Q: The target is a carboxypeptidase regulatory-like domain-containing protein from Myxococcota: MLPSLPATIRRALRLCCALAALLTASACSNSASPTLPIPPPSALSSAPDDEGMVTIEGRNAVEGAMVSAFNERLEVGTIGVADDLGEFTLRLPAESGDSLSVWQSVGVQRGEILTIRVPDP

The starting binder is a nanobody, numbered sequentially along its chain: QVQLQESGGGLVQAGGSLRLSCAASAAIFSSNDMGWYRQAPGKERAAAAAADRGGGTSAADSVKGRFTISRDNAKNTVYLQMNSLKPEDTAVYYCAAPSFASLGKLYWGQGTQVTVSS

Here is the predicted structure of the unmutated complex.
């Protein structure tokens, strides 16, 4: 009958694995990639409607991210929620030729800004 | 005074309801759509619901049909009505609005704890 490994050998093996994991984690941390920026979503704007509003249709957002759009010319912003497919719709005032900034926020981190242009009718 | 202030959190049993409030400065409220975020233990803060100034709303799929966001323009306040609460809804709930000055930086409130027991 072979007894199980002695506690001292099990302890040494666990310590060795923990040291290896620590060294690997330290090496990964020391040589790890920088924190990647959160990418912008994909989005397109409609032309303005009769009320002077545009609709932004977007995709490729992180599920549950806040999605935002901002018209700097008008100083007006809007927010929405990306669905479980990473899709969203935003609506805000704009005129043809306006540039709109669109981004997502994941947790407290704001992603990179996509700039889109409001088309002519 | 703070720009956004949440209130109305607390302990509630599963199946119950709570209404959260977010009081905002007049400048933020009049110029922006507003939203609610939540951060469950061990998770990143995620959007729950948003309301535009024109009455449009959006919500995360996990809360659609249970959470309703509304605005009271006379009080510069946004509400989150939470119904049919589940233990998974346990989180700190934060009010948020975009910042004009920072091109997409968010104004955040301090957060209010919601705990849903079984």
């Amino acid at each position: 009958m072979l007894p199980s490994l002695p506690a001292t050998i099990r302890r040494a093996l666990r310590l060795c694995c923990a040291l290896a994991a620590l060294l690997t984690a330290s090496a990964c941390s020391n040589s790890a990639s920088p924190t990647l920026p959160i990418p912008p979503p994909s989005a397109l704007s409609s032309a303005p409607d009769d009320e002077g509003m545009v609709t932004i249709e977007g995709r490729n957002a992180v599920e549950g991210a806040m999605v935002s759009a901002f018209n700097e010319r008008l100083e007006v912003g809007t927010i929405g929620v990306a669905d479980d497919l990473g899709e969203f719709t935003l609506r805000l005032p704009a005129e043809s030729g306006d540039s709109l900034s669109v981004w997502q926020s994941v947790g407290v981190q704001r992603g990179e800004i996509l700039t889109i242009r409001v088309p002519d009718p | 005074q703070v720009q956004l202030q949440e209130s109305g959190g607390g302990l509630v049993q599963a199946g119950g309801s709570l209404r959260l409030s977010c009081a905002a400065s007049a400048a933020i409220f009049s110029s922006n759509d507003m939203g609610w975020y939540r951060q469950a233990p061990g998770k990143e803060r995620a959007a729950a619901a948003a309301a535009d100034r024109g009455g449009g709303t959006s919500a995360a799929d996990s809360v659609k049909g249970r959470f309703t966001i509304s605005r009271d323009n006379a009080k510069n306040t946004v509400y989150l009505q939470m119904n049919s609460l589940k233990p998974e809804d346990t989180a700190v709930y934060y009010c948020a609005a975009p910042s004009f000055a920072s091109l997409g930086k968010l104004y955040w409130g301090q957060g209010t704890q919601v705990t849903v027991s079984s």

What does the site look like?

A: It is mostly β-strand. The target's stretch from Glu75 to Val81 offers backbone groups for hydrogen bonding, and other strands contribute nonpolar Met66, Phe70 and Trp103 along with polar Ser68 and Ser105. All structures and effects on binding here are a prediction model's estimates, presumably reasonable but not measured.

Q: What do Ser31→Lys and Gly35→Gln do together?

A: The candidate ranks lower than the start, which remains the parent, the design that new mutations are added to. Both positions are in CDR1. Neither design is placed reliably on the target, so contacts cannot explain the difference.

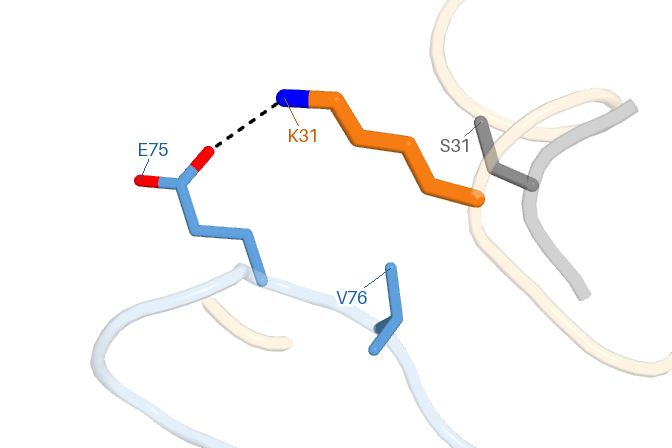
Ser31→Lys near target Glu75 and Val76, with the old side chain gray, the new one orange and target residues blue. These views use one predicted model apiece and draw its polar contacts as dashes; a bond that most other predictions lack is treated as absent in the text.

Q: What about Asp33→Tyr?

A: The predicted effect is negative, and the parent stays. A small acid in CDR1 becomes a bulky aromatic residue, but the binding mode is uncertain before and after, leaving the cause unknown.

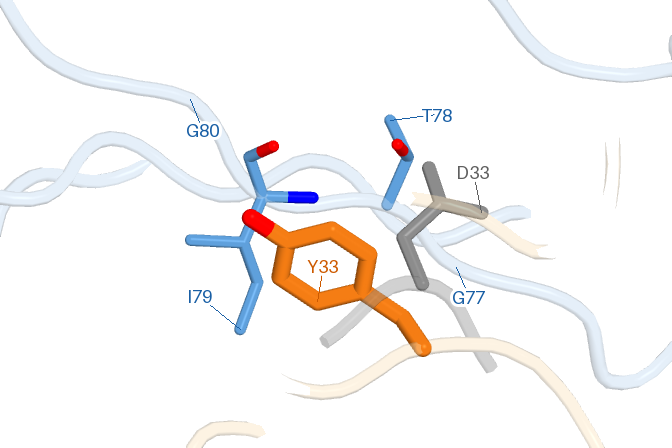
Asp33→Tyr beside target Gly77, Thr78, Ile79 and Gly80.

Q: And Ser31→Lys alone?

A: This candidate ranks higher and becomes the parent. The nanobody now takes a defined position, with the backbone of Lys31 hydrogen-bonded to that of target Gly77. Serine could make the same bond, so this does not show why lysine helps. The comparison does suggest that Gly35→Gln is the liability in the earlier pair.

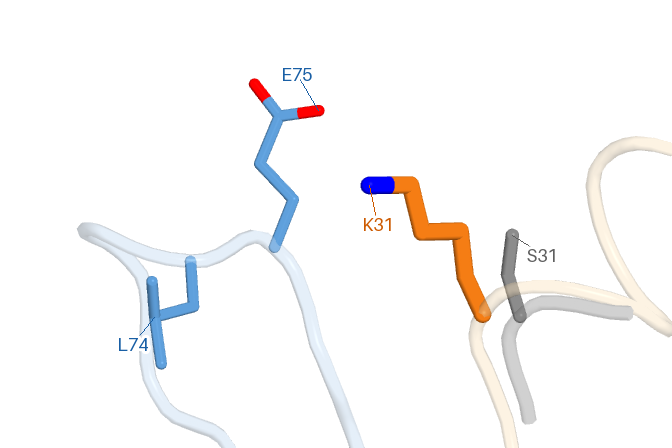
Ser31→Lys beside target Leu74 and Glu75.

Q: How does Ala59→Val fare?

A: It is predicted to be neutral and is not kept. Either side chain at this CDR2 position only grazes target Val81. Elsewhere, binder Lys31 gains a hydrogen bond to the backbone of target Leu74, and binder Pro98 meets target Gly77, with no evident benefit.

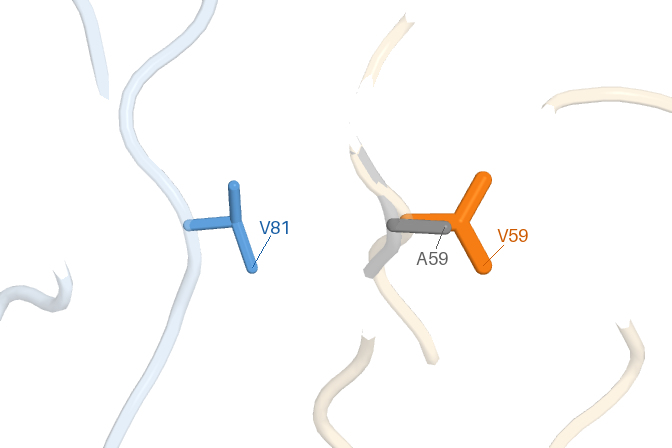
Ala59→Val next to target Val81.

Q: What happens with Asp52→Tyr?

A: The calculation disfavors it, so the parent stands. Asp52 in CDR2 has only marginal contact with target Thr78, yet with tyrosine the binder loses its defined position. There may be too little room for a ring, or the charge may matter.

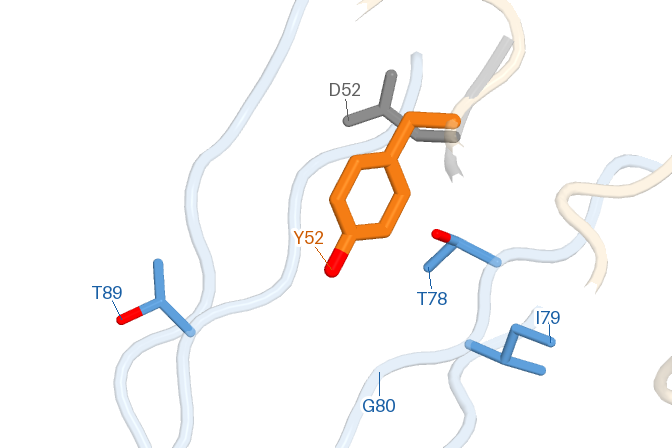
Asp52→Tyr with target Thr78, Ile79, Gly80 and Thr89.

Q: And Arg53→Lys combined with Ala59→Gly?

A: The pair ranks about level with the parent and is not carried forward. In CDR2, Arg53 brushes target Val76 and Pro93, while lysine finds no lasting partner. Gly59 stays at the fringe, near target Val81 and now Asp83, and binder Pro98 again meets target Gly77. Such light contacts seem to matter little in this parent.

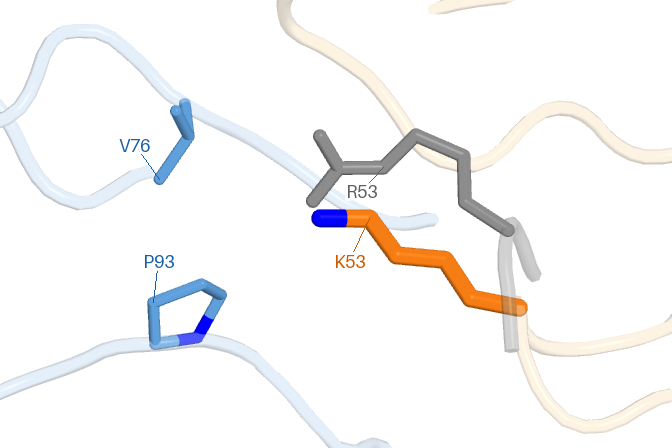
Arg53→Lys near target Val76 and Pro93.

Q: What comes of Lys31→Thr with Pro98→Gly?

A: The predicted effect is strongly negative, and both are dropped. In the parent, Lys31 pairs with the backbone of target Gly77, and Pro98 in CDR3 rests against target Ile79. The candidate has no dependable placement. Losing the helpful lysine and loosening CDR3 with glycine are both plausible causes, and they cannot be separated here.

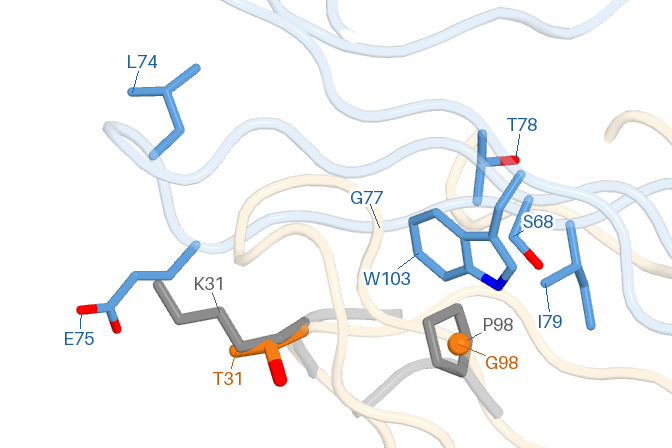
Lys31→Thr and Pro98→Gly laid onto the parent's pose, with target residues including Leu74, Glu75, Gly77 and Ile79.

Q: What does Leu106→Tyr do?

A: It is predicted to be beneficial and joins Lys31 in the parent. Leucine at this CDR3 position hardly reaches target Ser68 and Ser105. Tyrosine hydrogen-bonds to both and to target Trp103, and lies against target Met66. A ring tipped with a hydroxyl probably suits this mix of polar and nonpolar groups.

Elsewhere, binder Leu103 settles against target Phe70, and Lys31 bonds to the backbone of target Leu74. Binder Asp61 also comes near target Glu63, a possible repulsion.

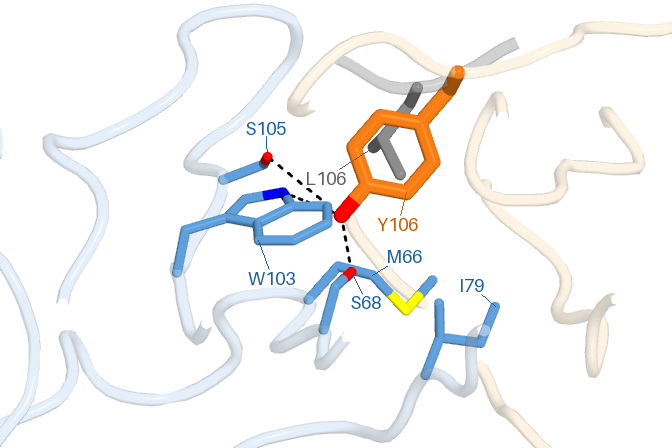
Leu106→Tyr among target Met66, Ser68, Ile79, Trp103 and Ser105.

Q: How about Ala101→Ser?

A: It ranks far lower, and alanine stays. Ala101 in CDR3 has no consistent contact with the target, yet adding a hydroxyl leaves the whole complex uncertain. The contacts do not explain this, though a change in loop shape is possible.

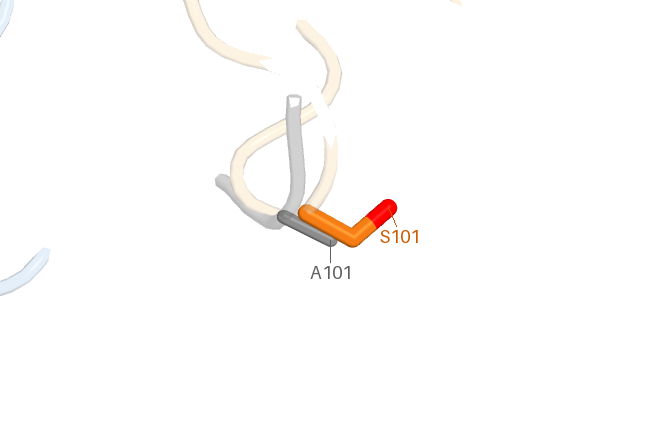
Ala101→Ser, with no target residue close enough to draw.

Q: And Asp33→Asn?

A: The calculation strongly disfavors it, leaving the parent unchanged. Asp33 pairs backbone to backbone with target Gly77, and both touches and hydrogen-bonds to target Thr78. With asparagine, no reliable arrangement emerges. Because the two side chains are nearly the same size, the carboxylate's charge or hydrogen-bonding pattern is probably what counts.

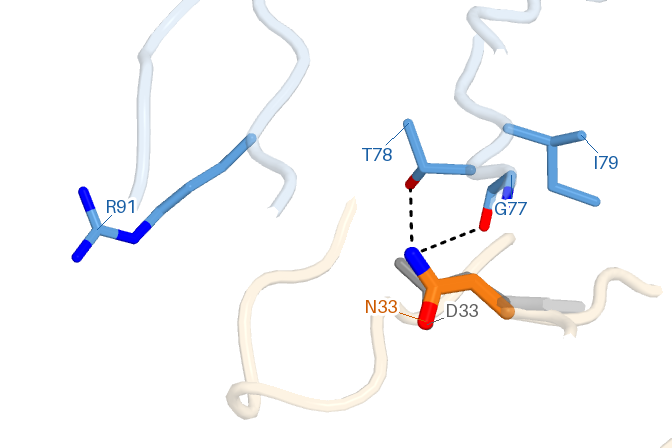
Asp33→Asn with target Gly77, Thr78, Ile79 and Arg91.

Q: What is the result of Ser102→Trp?

A: It is predicted to be highly deleterious and is set aside. Neither residue at this CDR3 position holds on to the target. Binder Lys31 loses its bond to target Leu74, while binder Asp61 moves away from target Glu63. These distant changes suggest that the large ring shifts how the nanobody sits.

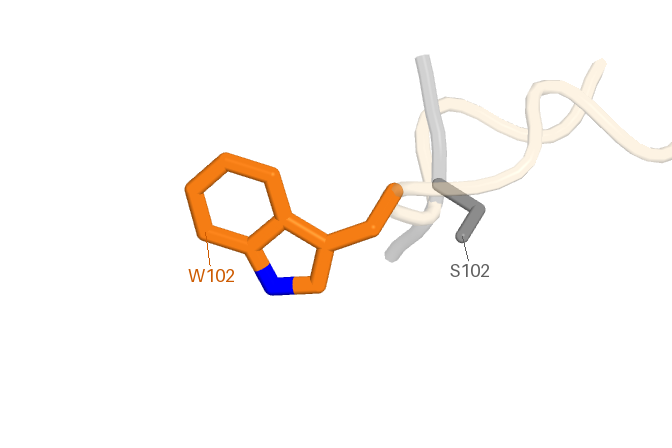
Ser102→Trp with the parent laid onto the new pose and no target residue close enough to draw.

Q: What about Asp52→Glu?

A: This candidate ranks far below the parent and is discarded. Asp52 only skims target Thr78 and Arg91, but glutamate leaves the binder without a clear placement. The charge is preserved, so extra length is the likely problem, which also fits the tyrosine result.

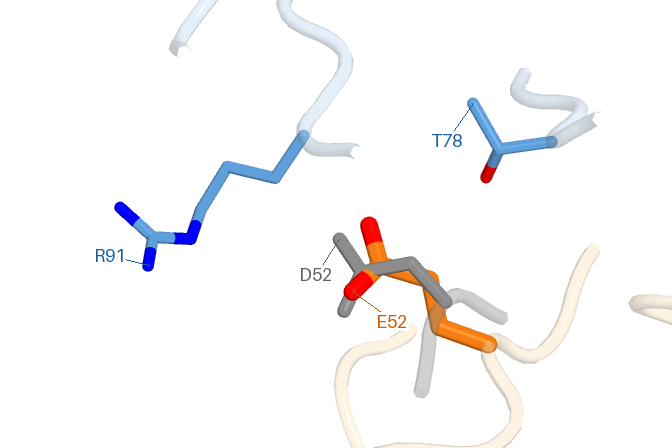
Asp52→Glu near target Thr78 and Arg91.

Q: How do Asn32→Gln and Phe100→His fare together?

A: The predicted effect is strongly positive, and both enter the parent. In CDR1, Asn32 hydrogen-bonds to the backbone of target Gly77. The longer glutamine keeps that bond, reaches the backbone of target Glu75 too, and lies against target Val76. In CDR3, histidine sits on target Phe70 as phenylalanine does, while binder Pro98 loses contact with target Ile79. The new contacts make glutamine a tempting explanation, but neither mutation appears alone, so the credit belongs to the pair.

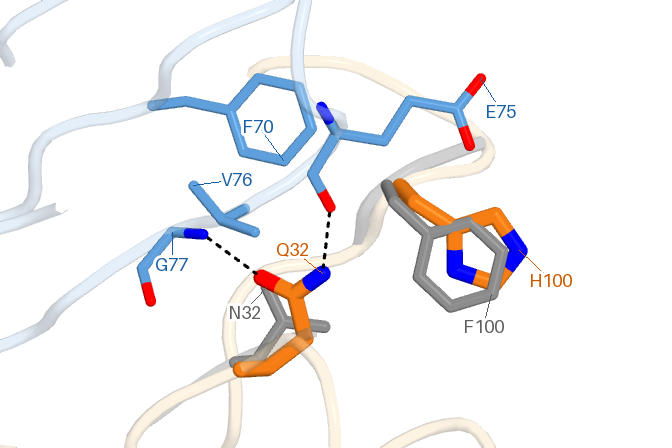
Asn32→Gln and Phe100→His with target Phe70, Glu75, Val76 and Gly77.

Q: What does Ser58→Phe do?

A: It is heavily disfavored by the calculation, so serine stays. Ser58 in CDR2 touches target Val81 and hydrogen-bonds to its backbone. Phenylalanine contacts target Gly80 and Val81 but cannot make that bond. Binder Leu103 also parts from target Phe70 and Ser101, and binder Asp61 from target Asp84, although binder His100 gains a hydrogen bond to target Glu72. The ring probably both removes a polar anchor and displaces the binder.

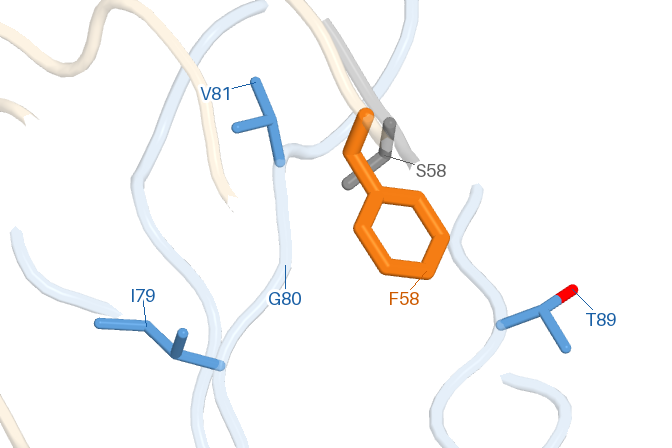
Ser58→Phe beside target Ile79, Gly80, Val81 and Thr89.

Q: And Leu103→Gly?

A: The ranking is essentially unchanged, and the parent keeps leucine. This CDR3 side chain touches target Phe70, Ser101, Trp103 and Ile113. Glycine gives all that up but retains the backbone hydrogen bond to target Arg110, and binder Pro98 regains target Ile79. Either the leucine's packing adds little, or the adjusted loop compensates.

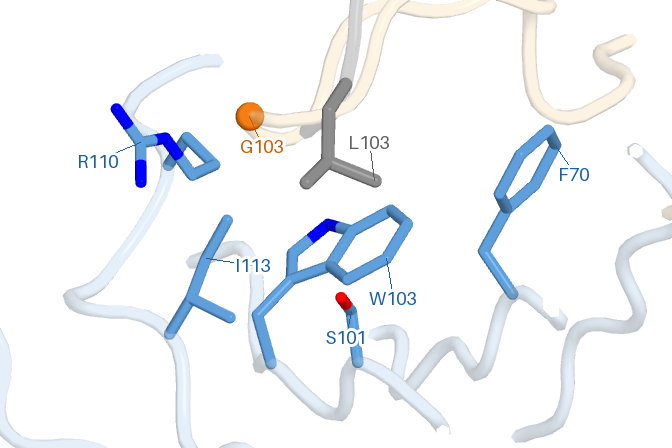
Leu103→Gly with target Phe70, Ser101, Trp103, Arg110 and Ile113.

Q: What happens with Arg53→Trp?

A: It ranks much lower and is not adopted. In this parent, Arg53 hydrogen-bonds to the backbone of target Gly77 and leans on target Pro93. With tryptophan, the binding mode becomes uncertain. Since lysine is tolerated in an earlier pair, a flexible, positive side chain may fit here where a rigid ring does not.

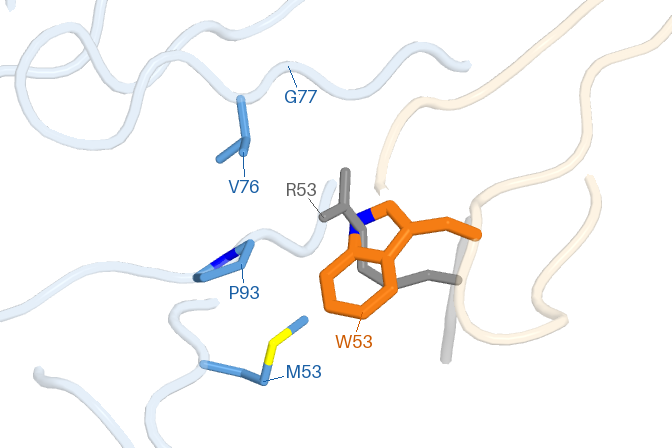
Arg53→Trp near target Met53, Val76, Gly77 and Pro93.

Q: Which design comes out best overall?

A: The one carrying Ser31→Lys, Asn32→Gln, Phe100→His and Leu106→Tyr. It ranks far higher than the start, and its interface is predicted with confidence. Its sequence is: QVQLQESGGGLVQAGGSLRLSCAASAAIFSKQDMGWYRQAPGKERAAAAAADRGGGTSAADSVKGRFTISRDNAKNTVYLQMNSLKPEDTAVYYCAAPSHASLGKYYWGQGTQVTVSS

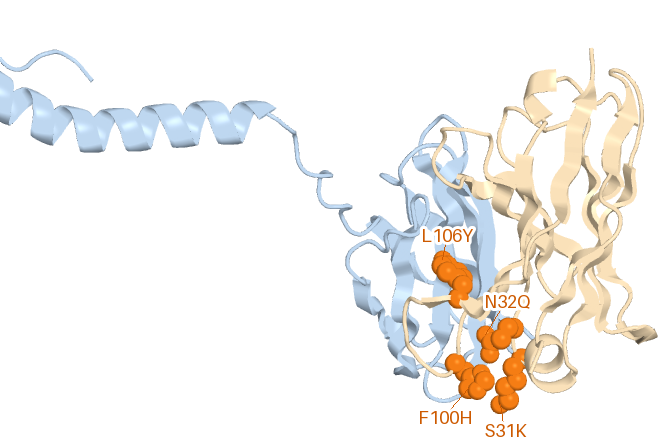
The final complex, with the target pale blue, the binder pale orange and side chains that differ from the start as orange spheres.

Q: So what does this target want from a binder?

A: The predictions favor hydrogen bonds to the target's backbone between Leu74 and Val81. Binder Lys31, Gln32, Asp33 and Arg53 converge on target Gly77, and the small hydroxyl side chain of binder Ser58 holds target Val81.

In CDR3, they favor tyrosine at 106, bonding to target Ser68, Trp103 and Ser105. His100 lies against target Phe70, though it is supported only together with Gln32. Binder Tyr37, Ala47 and Ala50 add packing across target Met66 and Ile79 to Val81, but no candidate probes them. Binder positions 59 and 103 appear more forgiving.

The predictions argue for keeping aspartate at binder positions 33 and 52 and alanine at 101, where even close substitutes rank far lower. They also advise against large aromatic side chains at 33, 52, 53, 58 and 102, glutamine at 35, and Lys31→Thr combined with Pro98→Gly.